Shaping a nanobody against Hfq

The starting design is a nanobody that rests all three CDR loops against the strands and adjoining loops of Hfq, an RNA-binding protein from Blochmanniella pennsylvanica.

Target: MHKVQSLQDPFLNVLRRERVPVFIYLINGIKLQGEIESFDKFVILLRNTVNQMIYKHAISTIVPSRVVSYYVGRAGNHTTF

Starting design: QVQLQESGGGLVQAGGSLRLSCAASGSIGFIAMMGWYRQAPGKEREFVAAIHYNGRIIYRDSVKGRFTISRDNAKNTVYLQMNSLKPEDTAVYYCAADVLVGGGLEEYWGQGTQVTVSS

Structure prediction before any mutation:
């Protein structure tokens, strides 16, 4: 198994670990908000009043409510929101 | 405070084209999304197209291939090129912007511009 999945996860991991409120835009224009509780290769579990499981392929964009920083698999490199 | 001004609506025959514009002005913060919605009489407002801050573009399925959204970041302006118009596209078209302010997402709406497609 190669590391491609884990390289795309640092953004989601920092949002989950730091409990950053997020806004999730779906490909049909619906907006959701909450905190990322968990995720895997295919889905994100968004914690809000009802907890929603969202397929990643239905997501257009995730907007953090504040600036976040994370590494993308290169030593010494930072990526900001 | 953000103000949105739409322009470009009007009456057009089926198969024709229109280009809508929406300019954002005022105390503009971080714009997470700009886009277009529409509402026909007696119907709920529905999503048409959007451009997100990261350049991602999405369309309602029924307009894919006919409508093109674009943005001029220097002018904080979004455009909707509407081709191959159908009577079903008749609606008031609203520009919308989602602005991130103090950790919250604030929605701003234009007053709307009428698009009427005659058969």
């Amino acid at each position: 198994m190669h590391k491609v999945q884990s390289l795309q996860d640092p953004f989601l991991n920092v949002l989950r670990r730091e409990r950053v409120p997020v806004f999730i835009y779906l490909i049909n224009g619906i907006k959701l908000q909450g905190e990322i509780e968990s995720f895997d290769k295919f889905v994100i579990l968004l914690r809000n009043t009802v907890n929603q499981m969202i397929y990643k392929h239905a997501i257009s964009t995730i907007v953090p409510s504040r600036v976040v920083s994370y590494y993308v698999g290169r030593a010494g490199n930072h990526t900001t929101f | 405070q953000v103000q949105l001004q739409e322009s470009g609506g009007g009456l057009v025959q089926a198969g024709g084209s229109l280009r809508l514009s929406c300019a954002a002005s005022g105390s503009i913060g971080f714009i997470a999304m700009m886009g277009w919605y529409r509402q026909a009489p007696g119907k709920e407002r529905e999503f048409v197209a959007a451009i997100h801050y990261n350049g991602r573009i999405i369309y309602r399925d029924s307009v894919k291939g006919r409508f093109t959204i674009s943005r001029d970041n220097a002018k904080n302006t979004v455009y909707l090129q509407m081709n191959s118009l159908k009577p079903e596209d008749t609606a008031v078209y609203y520009c919308a912007a989602d602005v991130l302010v103090g950790g919250g997402l604030e929605e701003y709406w234009g007053q709307g511009t009428q698009v009427t497609v005659s058969s």

All structures and outcomes here are computed predictions, not laboratory measurements. Numbering runs sequentially along each chain, and target residues always carry the prefix Hfq.

In CDR1, F30, A32 and M33 lie against Hfq F81, V63 and Y25, respectively. In CDR2, H52 meets Hfq Y25 and T61, Y53 covers Hfq T61, V63 and F81, and I58 touches Hfq I27 and S60. Both H52 and R56 hydrogen-bond to Hfq S60, while framework F47 leans on Hfq N28 and G29. In CDR3, D98 hydrogen-bonds to Hfq Y25, D98 and E107 form salt bridges with Hfq K31, L100 meets Hfq S65, and L105 meets Hfq F23.

1. Q: What does A32V+I57K do?
A: It ranks higher and becomes the template, the best design so far, on which further mutations are made. In CDR1, valine keeps alanine's contact with Hfq V63 and also reaches Hfq Y25. Position 57 in CDR2 has no lasting contact either way. H52 loses its bond to Hfq S60, and Y53 leaves Hfq T61. Fuller hydrophobic packing may explain the gain, but neither mutation is tested alone.

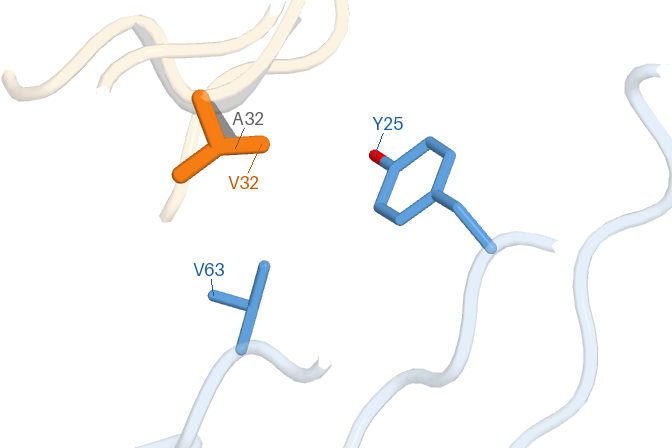
A32V beside Hfq Y25 and V63, with the old side chain gray, the new one orange and target residues blue. In every panel, a dashed line is a polar contact in that particular model; only those that persist from model to model count as bonds in the text.

2. Q: How does L105Y+E107D fare in CDR3?
A: It ranks far lower, and the template stays. L105 lies on Hfq F23 and E107 pairs with Hfq K31, but the variant cannot be placed reliably. Tyrosine may crowd the ring, or the shorter aspartate may fall short of the lysine.

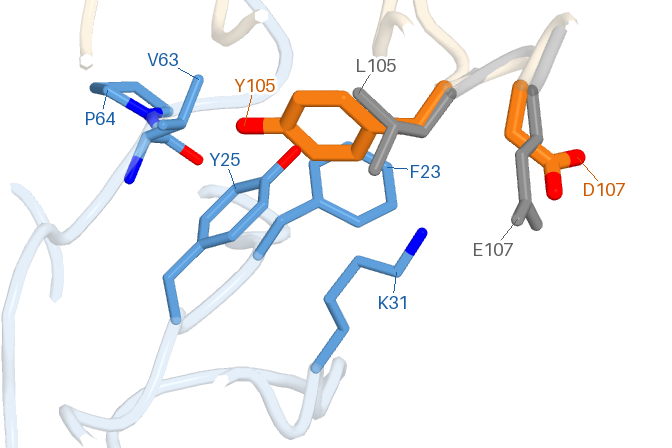
L105Y+E107D overlaid on the earlier pose, near Hfq F23, Y25 and K31.

3. Q: What follows from R56N+V101R?
A: The pair is predicted to strengthen binding, and both mutations join the template. In CDR2, asparagine gives up arginine's packing against Hfq S60 but keeps the hydrogen bond to its backbone, and H52 regains its own bond to that serine. Position 101 in CDR3 makes no stable contact before or after. A compact polar group seems sufficient at 56, though the credit cannot be divided.

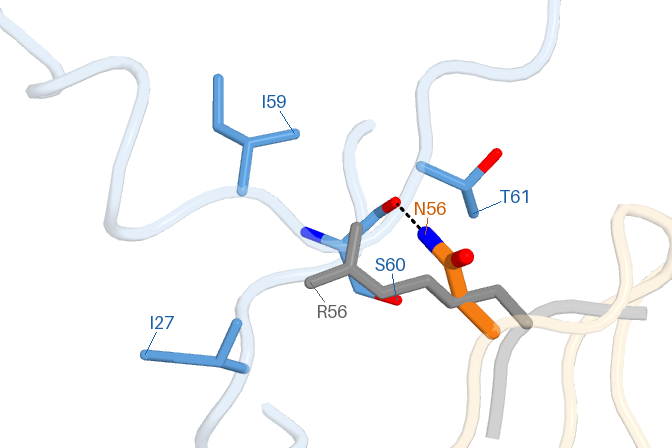
R56N near Hfq I27, S60 and T61.

4. Q: What happens with G103H?
A: The design is inferior by the score and is set aside. Like glycine, histidine only grazes Hfq F23 and S65, while L100 loses its contact with Hfq S65. Glycine's flexibility may help CDR3 position that leucine.

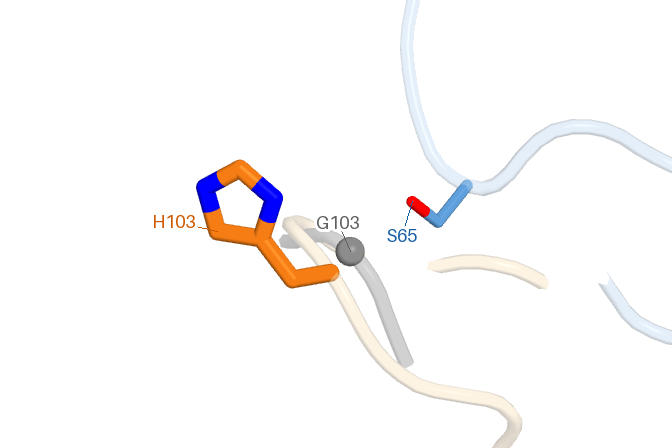
G103H beside Hfq S65.

5. Q: And I58M, in CDR2?
A: It ranks lower, so isoleucine stays. Methionine keeps the contact with Hfq I27 and adds Hfq S60, but H52 loses its bond to that serine and Y53 leaves Hfq V63. The longer chain seems to gain contact at its neighbours' expense.

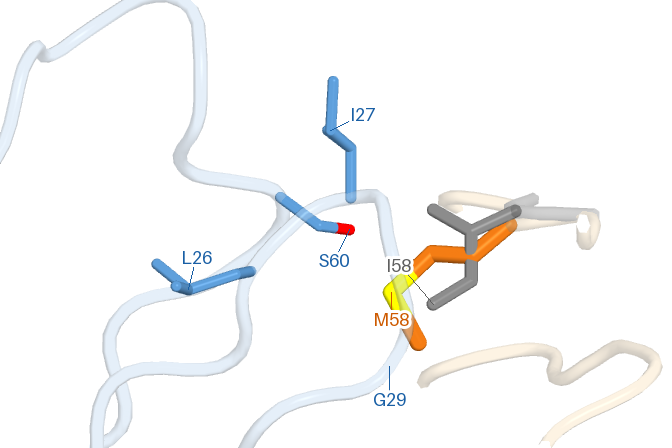
I58M among Hfq L26, I27, G29 and S60.

6. Q: What comes of L100D+L105Q?
A: It is predicted to weaken binding greatly and is dropped. In the template, L100 touches Hfq F23 and S65, and L105 touches Hfq F23 and Y25. The variant has no dependable placement, plausibly because charged and polar groups cover aromatic rings less well than leucines do.

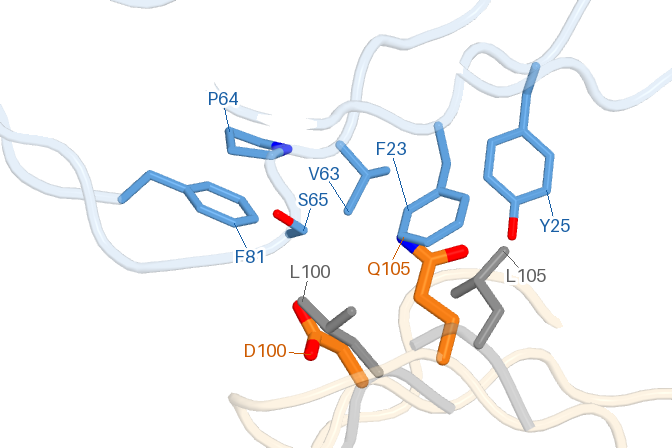
L100D+L105Q overlaid on the earlier pose, near Hfq F23, Y25 and S65.

7. Q: Where does Y59L+D98E rank?
A: Far lower, leaving the template unchanged. Y59 in CDR2 only brushes Hfq I27, whereas D98 bonds to Hfq Y25 and pairs with Hfq K31. Glutamate keeps the charge, but its extra length may spoil that geometry. The new contacts are uncertain, and Y59L could also contribute.

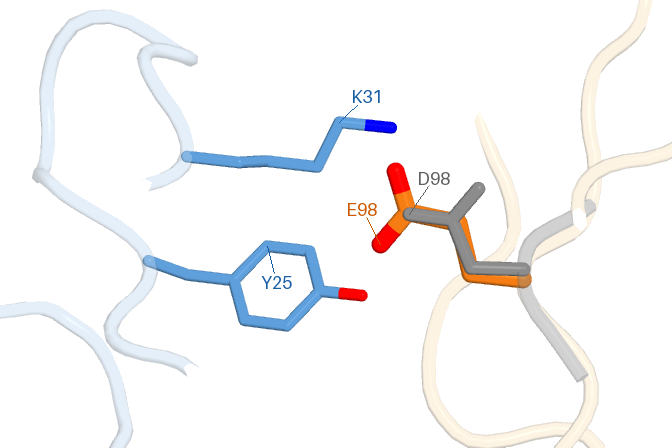
D98E overlaid on the earlier pose, with Hfq Y25 and K31.

8. Q: How does CDR1 respond to V32M+M33W?
A: The design is far inferior by the score and is discarded. V32 and M33 both sit against Hfq Y25, with V32 also on Hfq V63. No trustworthy arrangement emerges for the variant, suggesting too little room to enlarge both side chains.

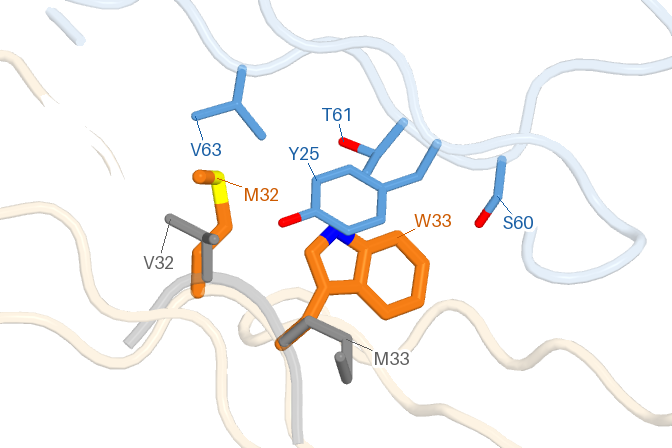
V32M+M33W overlaid on the earlier pose, near Hfq Y25, T61 and V63.

9. Q: What about I58Y?
A: It ranks far lower, and I58 remains. Isoleucine nestles against Hfq I27, while the tyrosine variant cannot be positioned with confidence. This target loop may suit a compact, branched side chain better than a long, rigid one.

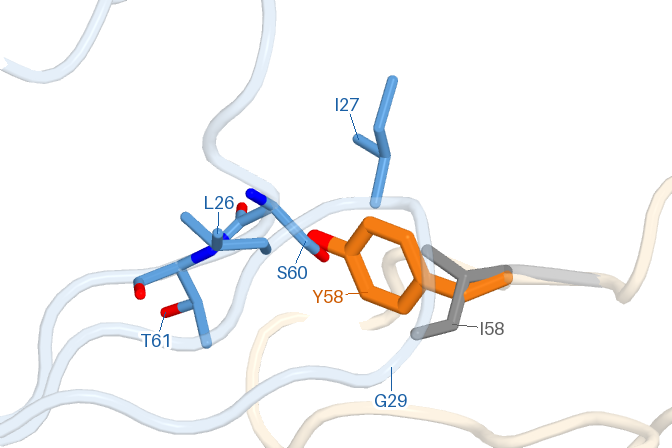
I58Y overlaid on the earlier pose, near Hfq I27, G29 and S60.

10. Q: What is the effect of L105W?
A: It is predicted to weaken binding sharply, so L105 stays. Leucine fits against Hfq F23 and Y25, but tryptophan's contacts are unresolved. Since both residues are hydrophobic, size and shape probably matter here.

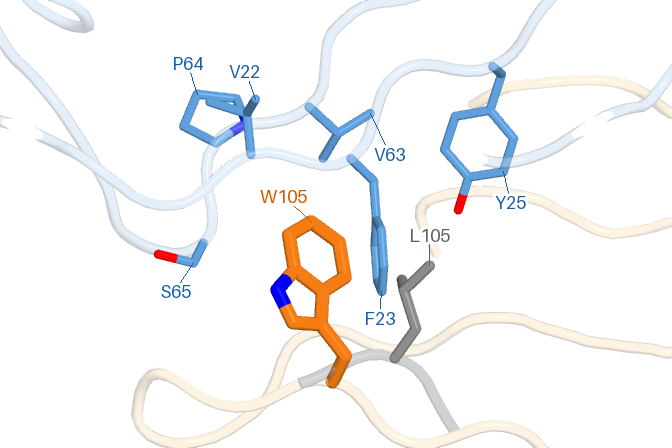
L105W near Hfq F23, Y25 and V63.

11. Q: How does H52L compare?
A: It is superior by the score and enters the template. Leucine keeps histidine's contacts with Hfq Y25 and T61 but cannot hydrogen-bond to Hfq S60. N56 gains a bond to Hfq T61, while L100 leaves Hfq F23. A nonpolar side chain may better match the tyrosine ring and threonine methyl, and the new bond may help too.

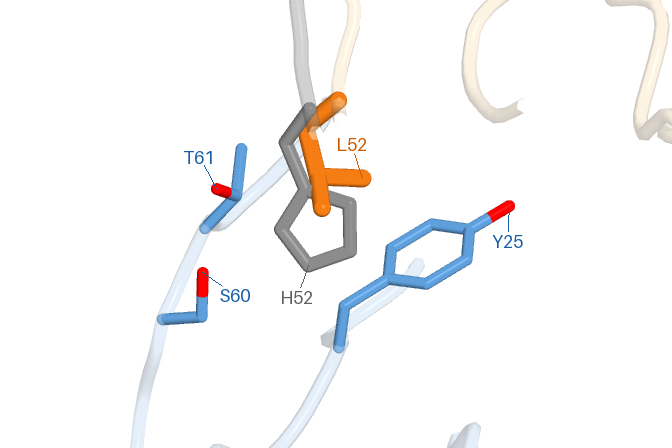
H52L with Hfq Y25, S60 and T61.

12. Q: What does E107T change?
A: The design ranks about level, and the template keeps E107. The salt bridge to Hfq K31 dwindles to a glancing touch, while L100 regains Hfq F23. The bridge seems dispensable, perhaps because D98 also pairs with that lysine or the recovered packing compensates.

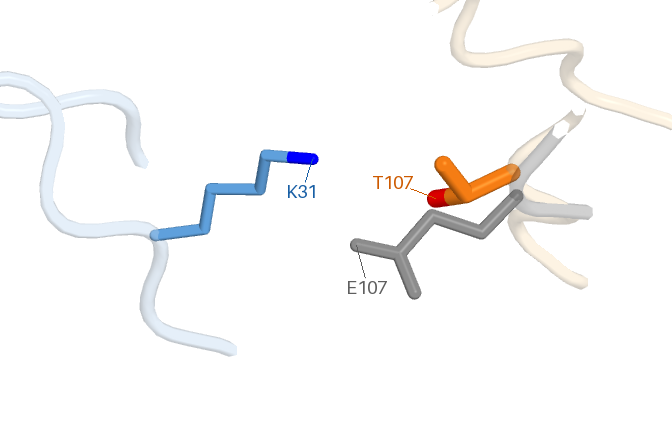
E107T beside Hfq K31.

13. Q: What results from D98W+G103M?
A: It ranks far lower and is not kept. Tryptophan removes the carboxylate that engages Hfq Y25 and K31, and methionine replaces a glycine that skims Hfq F23 and S65. The variant's placement is unreliable, and either lost polar bonds or a stiffer CDR3 could be responsible.

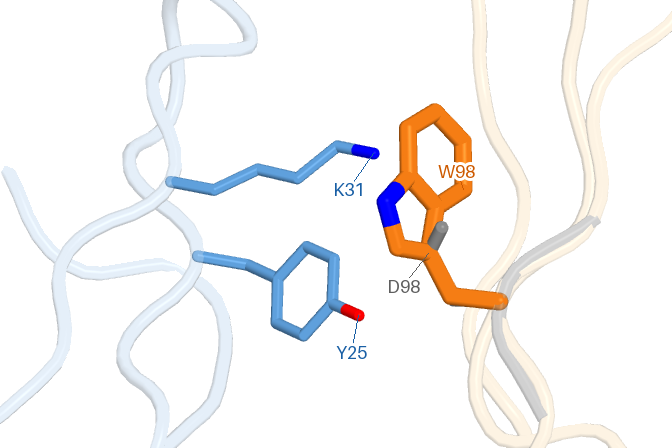
D98W overlaid on the earlier pose, with Hfq Y25 and K31.

14. Q: How does L52V+I58W perform?
A: It is far inferior by the score, and the template stands. Tryptophan extends isoleucine's contact with Hfq I27 to Hfq Y25 and S60, and hydrogen-bonds to the backbone of Hfq L26 and I27. The shorter valine keeps Hfq T61 but loses Hfq Y25, and Y53 leaves Hfq F81. The added contacts may come at the cost of CDR2's overall fit.

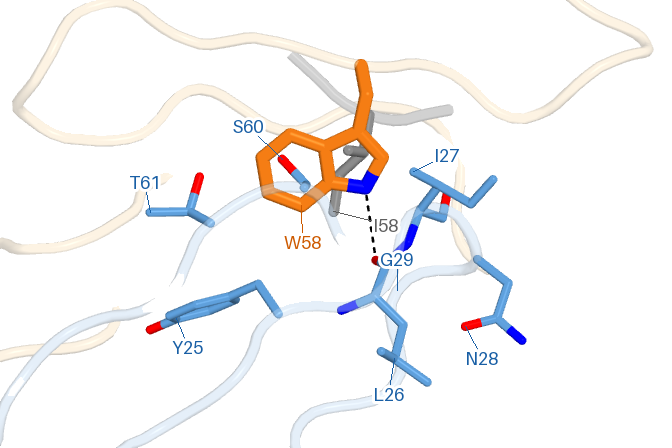
I58W among Hfq Y25, L26, I27 and S60.

15. Q: And Y53I?
A: Predicted binding is about unchanged, and Y53 is retained. Tyrosine lies against Hfq V63 and F81, whereas isoleucine holds no consistent contact. The contacts do not explain why this costs so little.

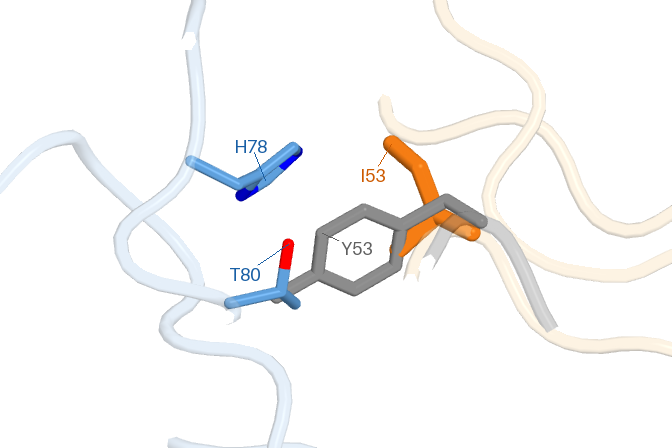
Y53I with the old binder overlaid on the new pose, near Hfq H78 and T80.

16. Q: What happens with I58Q+L100D?
A: It ranks far lower and is dropped. I58 on Hfq I27 and L100 on Hfq S65 give way to polar side chains, and no credible binding arrangement is found. Lost nonpolar packing at either position is a plausible cause.

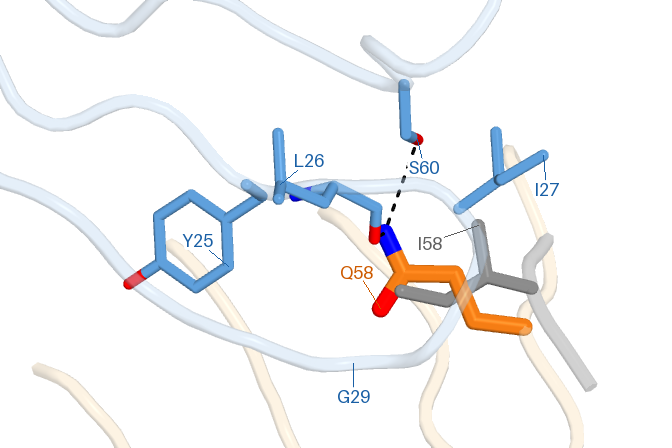
I58Q near Hfq Y25, I27 and S60.

The best overall is design 11, carrying A32V+H52L+R56N+I57K+V101R. It ranks far higher than the start, and its interface is predicted with confidence.

Final design: QVQLQESGGGLVQAGGSLRLSCAASGSIGFIVMMGWYRQAPGKEREFVAAILYNGNKIYRDSVKGRFTISRDNAKNTVYLQMNSLKPEDTAVYYCAADVLRGGGLEEYWGQGTQVTVSS

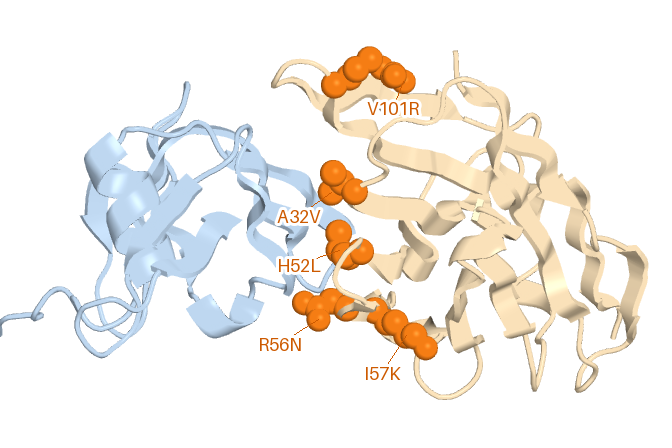
The final complex, with Hfq pale blue, the nanobody pale orange and side chains that differ from the start as orange spheres.

Against this target, the predictions favor medium-sized nonpolar side chains around Hfq Y25. V32, M33 and L52 all meet that ring, with V32 extending to Hfq V63 and L52 to Hfq T61. Of the retained mutations, only H52L is shown to help alone. The predictions also favor isoleucine at 58 against Hfq I27, leucine at 105 against Hfq F23, glycine at 103 and, judging from paired mutations, leucine at 100.

The favored polar contacts come from short side chains: D98 with Hfq Y25 and K31, and N56 with Hfq S60 and T61, though both positions are varied only in pairs. Y53 and E107 each tolerate the single substitution tried alone, and F47 is untested. The predictions argue against large aromatics at 58 and 105 and, less directly, against enlarging 32 and 33 together, replacing D98, or making 58, 100 and 105 polar.